# Editing a minibinder against a bacterial four helix bundle protein

The target is a four helix bundle protein from bacteria.

Target sequence: MDDSRLESTGRVPVSKNADLKLRTKSYAIRIVKLVESLPRSVTAGTMGKQLLRCGTSVAANYRAACRSRSNADFIAKMGIVEEEADESVFWIEMLVETNQIKQALVADLLDEGSQLTAICVSSINTARGKKR

Starting binder sequence: SKLEEFRQLYRIFKRQLRAYEKSSKSKGKNSKKVRRRFSRRTRKVLKFLIKKLEKEIKELEKKQ

A model of the two together, with the target as the first chain:
Amino acid sequence: MDDSRLESTGRVPVSKNADLKLRTKSYAIRIVKLVESLPRSVTAGTMGKQLLRCGTSVAANYRAACRSRSNADFIAKMGIVEEEADESVFWIEMLVETNQIKQALVADLLDEGSQLTAICVSSINTARGKKR
Amino acid sequence: SKLEEFRQLYRIFKRQLRAYEKSSKSKGKNSKKVRRRFSRRTRKVLKFLIKKLEKEIKELEKKQ
Repeated sequence: MDDSRLESTGRVPVSKNADLKLRTKSYAIRIVKLVESLPRSVTAGTMGKQLLRCGTSVAANYRAACRSRSNADFIAKMGIVEEEADESVFWIEMLVETNQIKQALVADLLDEGSQLTAICVSSINTARGKKR
Repeated sequence: SKLEEFRQLYRIFKRQLRAYEKSSKSKGKNSKKVRRRFSRRTRKVLKFLIKKLEKEIKELEKKQ
């Protein structure tokens, strides 16, 4: 597990934005690999197309949120990230329920998608000043 | 059998569409414009899958 001294330069804990940029990109790549592994059927193909779109959109929109020019812009872009992450979890769950993939193979991915969704909710609430 | 498999998928998608529509009816917030757009797309996809399965089931039933 720990070639991480050589990989510590690839883990940059300097800022939350950098951590989440890497985390959302990794999530998107895992989604791409999952979609490429799906059975070739209309059912799996249709759901896979949706999963590919929303899963990769998580990373793209988070990157855009990091470049937001105002608090309102940030909230709007993070709302998109939240919805895309939540939708990706939904489609993974649908693939499991319809026996297109085994839950054991995606348990960690589902957990990550759920965590990313929760992080987006928390970020939006903080940006809105929920402490009042 | 393939007919039984398609009937099972049909029931799953119908159940999910019902649950999805029920949830969205109870949450009418104006700050939810982005969520309404995503919800509409998901319902459209579920309806497409259901319609496709209805056609496949009818075709297989004719062969019995």

Every structure and every effect on binding described here comes from computation, with no experiment behind it.

## 1. L9Q, R41H and K52W

The starting design is the first baseline. Binder Leu9, in helix 1, rests against target Thr98. In helix 2, Arg41 lies near the target's like-charged Arg53, and Lys52 touches target Val42.

The variant is predicted to bind worse and is dropped. Gln9 and His41 form hydrogen bonds to target Thr43 and Gln50, respectively, and Trp52 touches target Val42 and Thr43, but binder Leu46 loses target Trp91. The new bonds may not repay the cost of taking polar groups out of water.

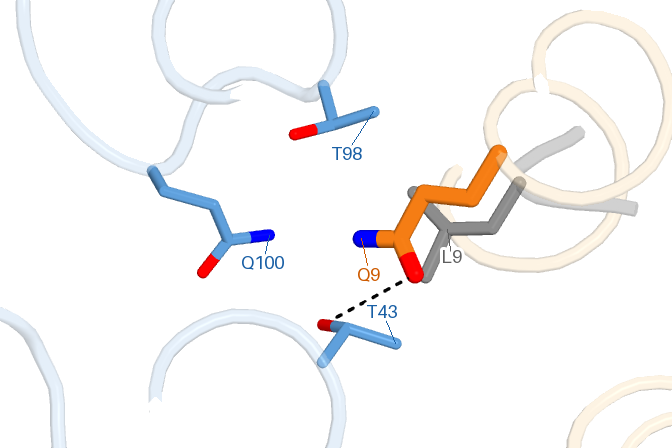
L9Q beside target Thr43 and Thr98, with the old side chain gray, the new one orange and target residues blue. Dashes in these pictures mark polar contacts in a single prediction; some don't hold up in repeat predictions, and the text doesn't count them.

## 2. Q8R, R35Y and T42I

Binder Gln8 (helix 1) and Arg35 (helix 2) have no lasting partners, while Thr42 (helix 2) sits against target Phe90 and Trp91.

The modelled interface improves, and all three edits enter the baseline. Arg8 hydrogen-bonds to the backbone of target Glu97, Tyr35 grazes target Glu83, and Ile42 adds target Glu87 to its aromatic neighbours. Nonpolar isoleucine plausibly suits those rings better than threonine, though its contribution is not isolated.

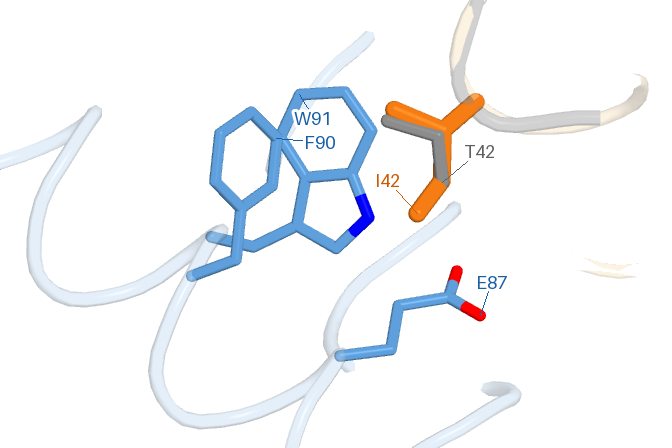
T42I with target Glu87, Phe90 and Trp91.

## 3. Y20I, F38N and R41D

Binder Tyr20 (helix 1) touches target Phe90, and Phe38 (helix 2) lies against target Glu83 and Glu84. Arg41 now has a salt bridge to target Glu87.

These edits are predicted to destabilize the complex, so the baseline stands. Ile20 keeps its partner, but Asn38 only brushes Glu83 and Asp41 disengages. Losing both packing and a charge pair probably explains the result.

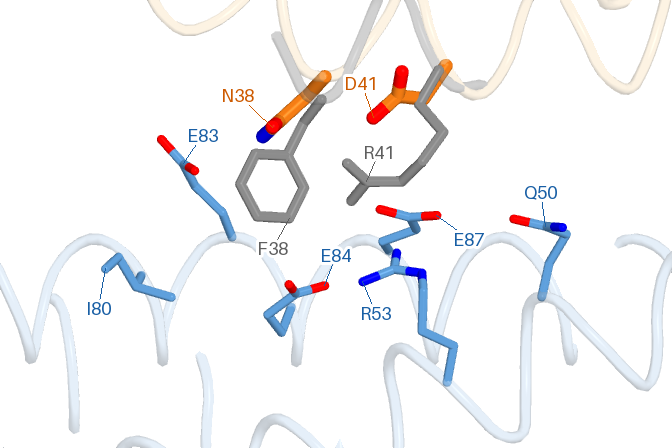
F38N and R41D near target Arg53, Glu83, Glu84 and Glu87.

## 4. Y35F, F38W and V45Q

Along binder helix 2, Tyr35 skims target Glu83, Phe38 meets target Glu83 and Glu84, and Val45 rests on target Gln50 and Trp91.

By the model, this variant is far less likely to bind. Phe35 loses contact, although Trp38 hydrogen-bonds to the Glu83 backbone and reaches target Asp86 and Glu87. Gln45 keeps valine's neighbours, but its longer, polar side chain may fit poorly beside Trp91.

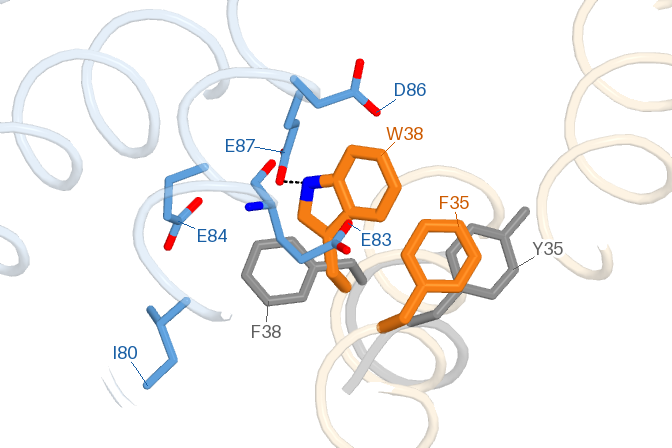
F38W and Y35F with target Glu83, Asp86 and Glu87.

## 5. R41M, V45S and L49I

In the unchanged baseline, Arg41 pairs with target Glu87, Val45 contacts target Gln50 and Trp91, and Leu49, further along helix 2, touches target Thr46.

The modelled interface deteriorates sharply. Ser45 retains both neighbours and Ile49 adds target Thr43, while Met41 merely grazes target Arg53. Likely costs are the missing salt bridge and a hydroxyl where a nonpolar group faced Trp91.

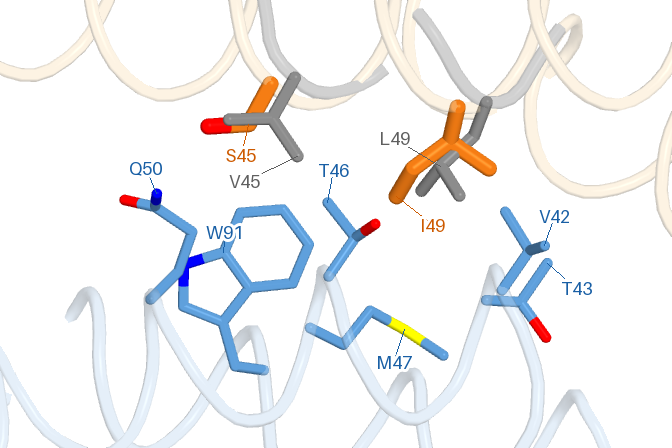
L49I and V45S among target Thr43, Thr46, Gln50 and Trp91.

## 6. R8Q, R15W and R41F

Three binder arginines change. From helix 1, Arg8 bonds to the backbone of target Glu97 and Arg15 pairs with its charge, while Arg41 bridges to target Glu87.

The variant is far inferior by the score. The model cannot place the binder reliably, so the new contacts are unknown. Removing three polar links to acidic residues at once is a plausible cause.

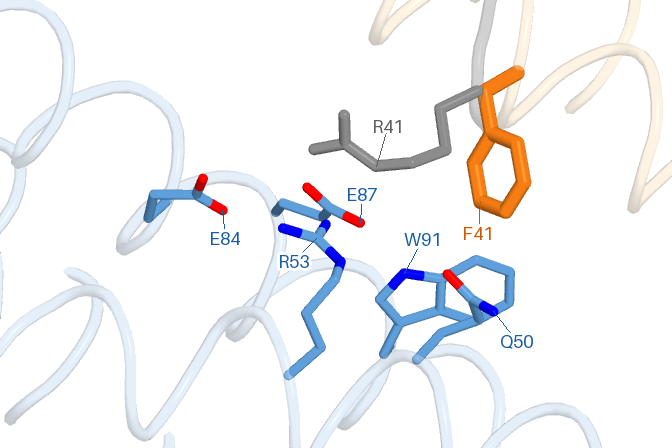
R41F with target Arg53, Glu84 and Glu87.

## 7. V34Y, F38N and V45M

On binder helix 2, Val34 touches target Glu83, Phe38 covers target Glu83 and Glu84, and Val45 meets target Gln50 and Trp91.

Predicted binding is worse, and the edits are discarded. Tyr34 has no stable partner, Asn38 bonds to the Glu83 backbone and touches target Glu87, and Met45 keeps the same neighbours. With gains as well as losses elsewhere, the contacts offer no clear explanation.

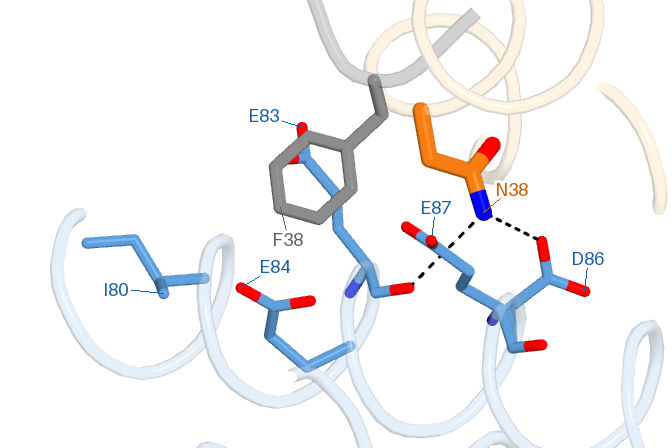
F38N beside target Glu83, Glu84 and Glu87.

## 8. L9Y, Q16Y and L46A

In binder helix 1, Leu9 contacts target Thr98, and Gln16 contacts target Phe90 and Met94. Leu46, in helix 2, just reaches target Trp91.

Together, the edits are predicted to destabilize the complex greatly. Tyr9 hydrogen-bonds to the Thr98 backbone and Tyr16 to target Glu97, but Ala46 makes no lasting contact. Binder Phe38 changes partners and Ile42 loses target Glu87, suggesting that the redistributed bulk shifts how helix 2 sits.

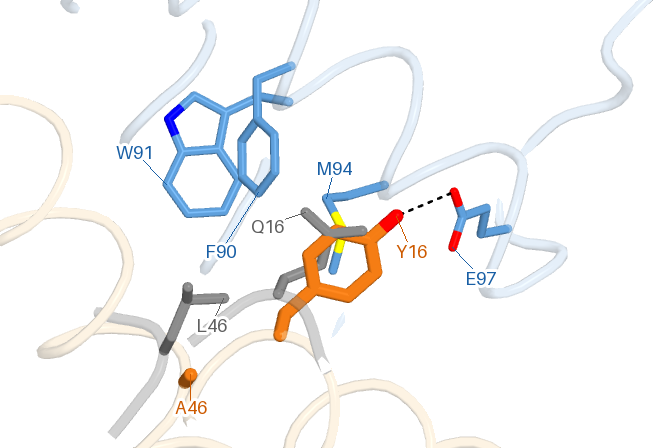
Q16Y and L46A with target Phe90, Trp91, Met94 and Glu97.

## 9. R41T, I42V and K52R

Binder Arg41 pairs with target Glu87, Ile42 fits against target Glu87, Phe90 and Trp91, and Lys52 leans on target Val42.

The model rates this variant less likely to bind. The binder's Val42 and Arg52 preserve their predecessors' partners, while Thr41 only skims target Gln50. The lost salt bridge may be responsible, perhaps with thinner packing from the smaller valine.

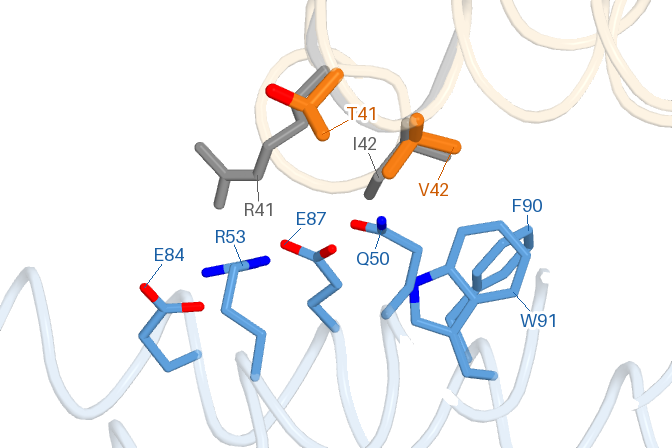
I42V and R41T near target Gln50, Glu87, Phe90 and Trp91.

## 10. F13Q, F38R and I42H

Binder Phe13, in helix 1, nestles among target Thr43, Met47, Met94 and Thr98. Phe38 touches target Glu83 and Glu84, and Ile42 touches target Glu87, Phe90 and Trp91.

The variant is predicted to bind far worse. Arg38 gains a salt bridge to target Asp86 and His42 hydrogen-bonds to Glu87 and Trp91, but Gln13 hardly reaches the ring's former neighbours. Lost hydrophobic packing probably outweighs the polar gains.

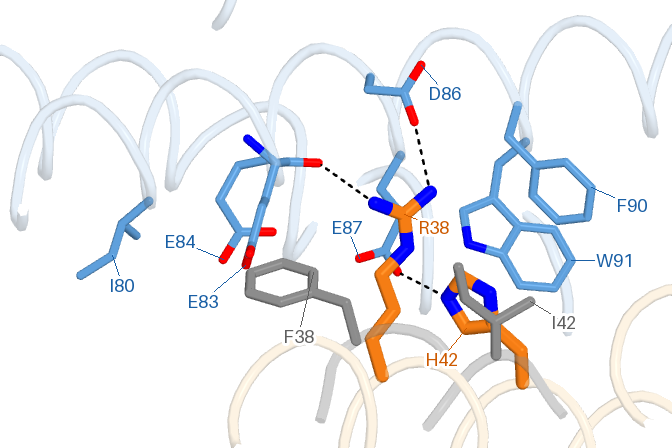
I42H and F38R with target Asp86, Glu87, Phe90 and Trp91.

## 11. Y20A, F38K and V45A

The baseline is still variant 2. Its Tyr20 contacts target Phe90, Phe38 contacts target Glu83 and Glu84, and Val45 contacts target Gln50 and Trp91.

This combination is predicted to stabilize the complex and becomes the baseline. Lys38 forms salt bridges with target Glu83 and Asp86 and lies along Glu87. Ala45 keeps both neighbours, while Ala20 leaves the interface. A flexible cation plausibly suits this acidic patch, and alanine stays nonpolar beside Trp91, but no single edit can take the credit.

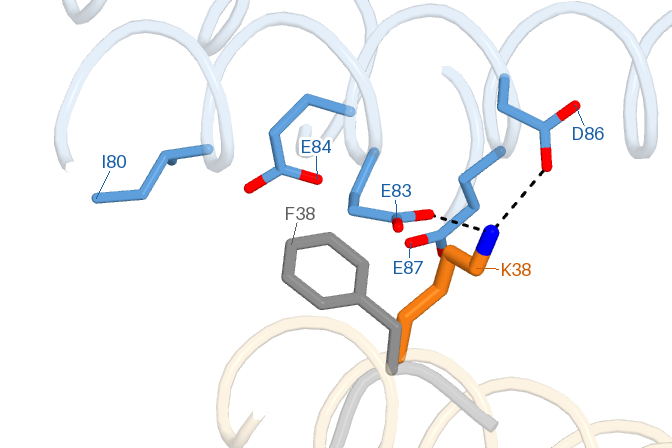
F38K among target Glu83, Asp86 and Glu87.

## 12. V34I, K38E and L46M

Binder Val34 now touches target Ile80 and Glu83, Lys38 pairs with target Glu83 and Asp86, and Leu46 brushes target Phe90 and Met94.

The modelled interface deteriorates, leaving the baseline unchanged. Ile34 only grazes target Gly79 and Glu83, while Met46 settles against target Trp91 and Met94. Glu38 puts a negative charge beside Asp86, and exchanging attraction for repulsion is the likeliest cost.

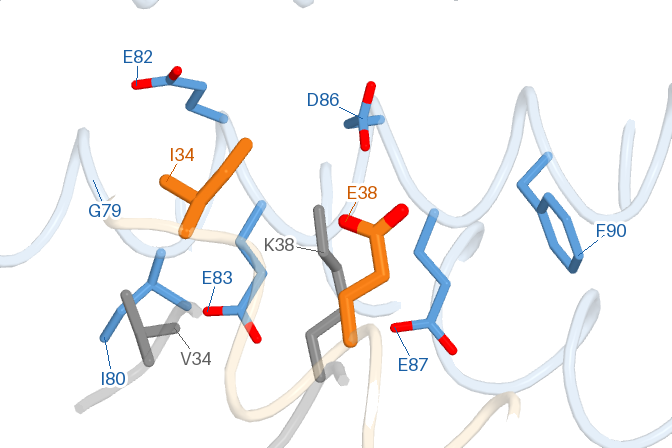
K38E and V34I with target Gly79, Ile80, Glu83 and Asp86.

## 13. R41G, L49R and K52M

In this baseline, Arg41 bridges to target Glu84 and Glu87, Leu49 rests on target Thr43 and Thr46, and Lys52 meets target Val42.

Binding is far less likely, by the model, and no dependable arrangement of the complex emerges. Glycine cannot form those salt bridges and may loosen the helix, while Arg49 may force a charge into a site suited to leucine.

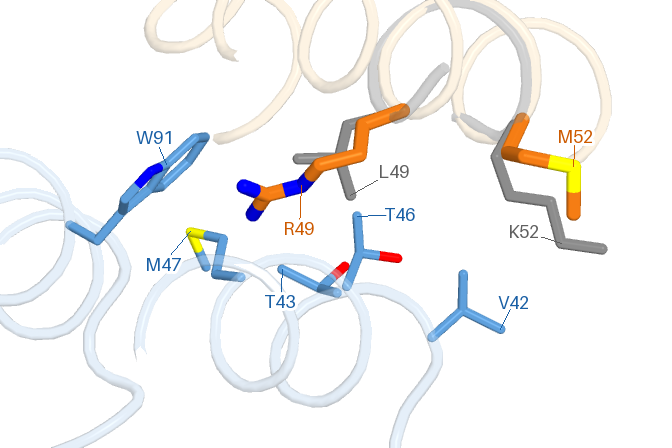
L49R and K52M laid onto the earlier design's pose, near target Val42, Thr43 and Thr46.

## 14. F13E, R41E and I42Y

Binder Phe13 lies among target Thr43, Met47, Met94 and Thr98. Arg41 pairs with target Glu84 and Glu87, and Ile42 adjoins target Glu87, Phe90 and Trp91.

By the score, the result is greatly inferior, and the binder's placement is too uncertain to assign contacts. Each edit could contribute: Glu13 brings charge to a largely nonpolar site, Glu41 would face other acids, and Tyr42 may be too bulky.

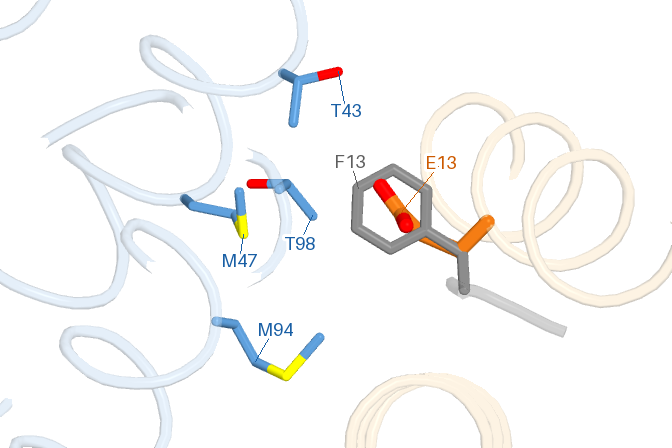
F13E with target Thr43, Met47, Met94 and Thr98.

## 15. Q16K, L46M and F48M

Binder Gln16 touches target Met94, Leu46 skims target Phe90 and Met94, and Phe48, in helix 2, covers target Thr46.

The variant is predicted to bind worse. Lys16 gains a salt bridge to target Glu97, and Met46 contacts target Phe90, Trp91 and Met94. However, Met48 scarcely reaches Thr46, and binder Ile12 loses target Glu97 and Thr98. These packing losses may outweigh the additions.

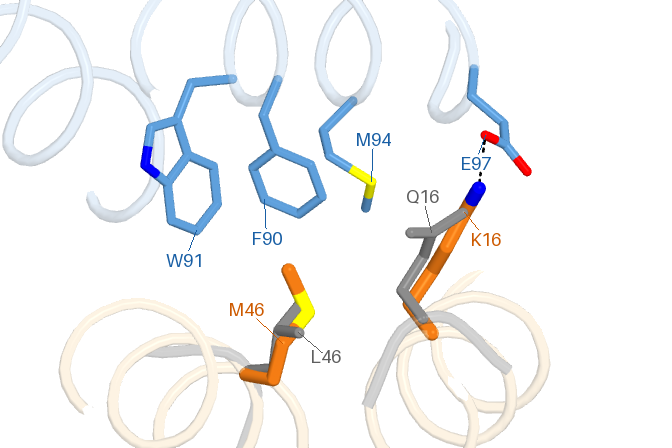
Q16K and L46M beside target Phe90, Trp91, Met94 and Glu97.

## 16. L46D, L49E and K52Y

Binder Leu46 lightly contacts target Phe90 and Met94, Leu49 sits on target Thr43 and Thr46, and Lys52 touches target Val42.

The edits are predicted to destabilize the complex severely, and the model finds no trustworthy binding position. Replacing two leucines with acids probably spoils the nonpolar face of helix 2 and adds repulsion from an acidic target surface.

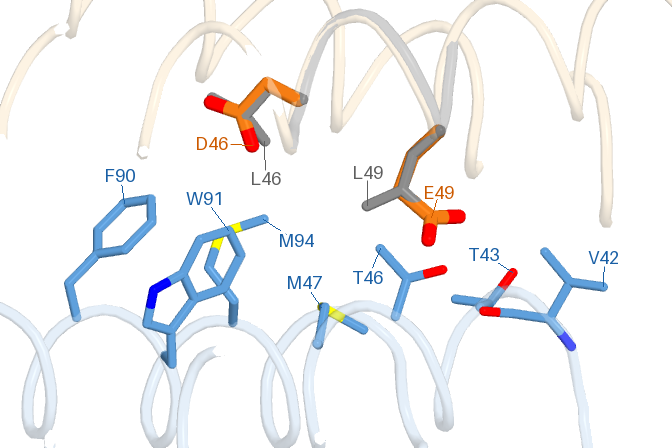
L49E and L46D laid onto the earlier design's pose, near target Thr43, Thr46, Phe90 and Met94.

## The final design and what the target wants

Variant 11 is the best overall, carrying Q8R, Y20A, R35Y, F38K, T42I and V45A. It is predicted to bind far better than the start, and its interface is modelled with confidence.

Final binder sequence: SKLEEFRRLYRIFKRQLRAAEKSSKSKGKNSKKVYRRKSRRIRKALKFLIKKLEKEIKELEKKQ

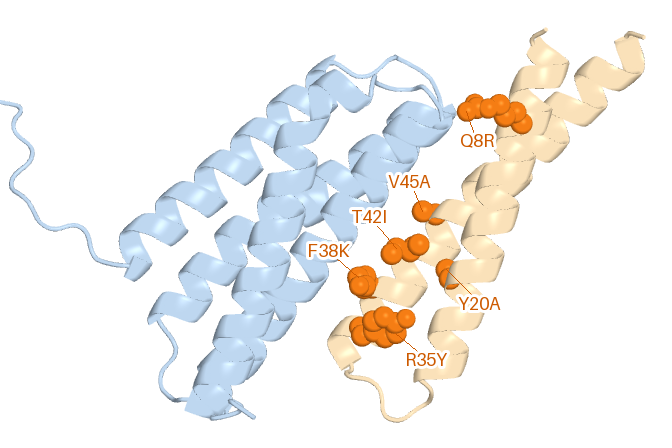
The whole final complex, with the target pale blue, the binder pale orange and side chains that differ from the start as orange spheres.

Because the edits come in groups, preferences at single positions are inferences. The predictions favor a nonpolar centre: binder Phe13 against target Met47 and Met94, Ile42 against target Phe90 and Trp91, and a small nonpolar residue, such as Ala45, beside target Gln50 and Trp91. Binder Leu9 and Ile12 extend this packing to target Thr98, as Phe48 and Leu49 do to target Thr46.

Around that centre, they favor positive side chains facing the target's acids: binder Lys38 at Glu83 and Asp86, binder Arg41 at Glu84 and Glu87 despite nearby target Arg53, and binder Arg8 at the Glu97 backbone.

They disfavor variants that replace binder Arg41, put an acid at position 38, make positions 13 or 45 polar, or add charge at 46 or 49. Extra hydrogen bonds alone do not signal better predicted binding, especially when existing packing is lost.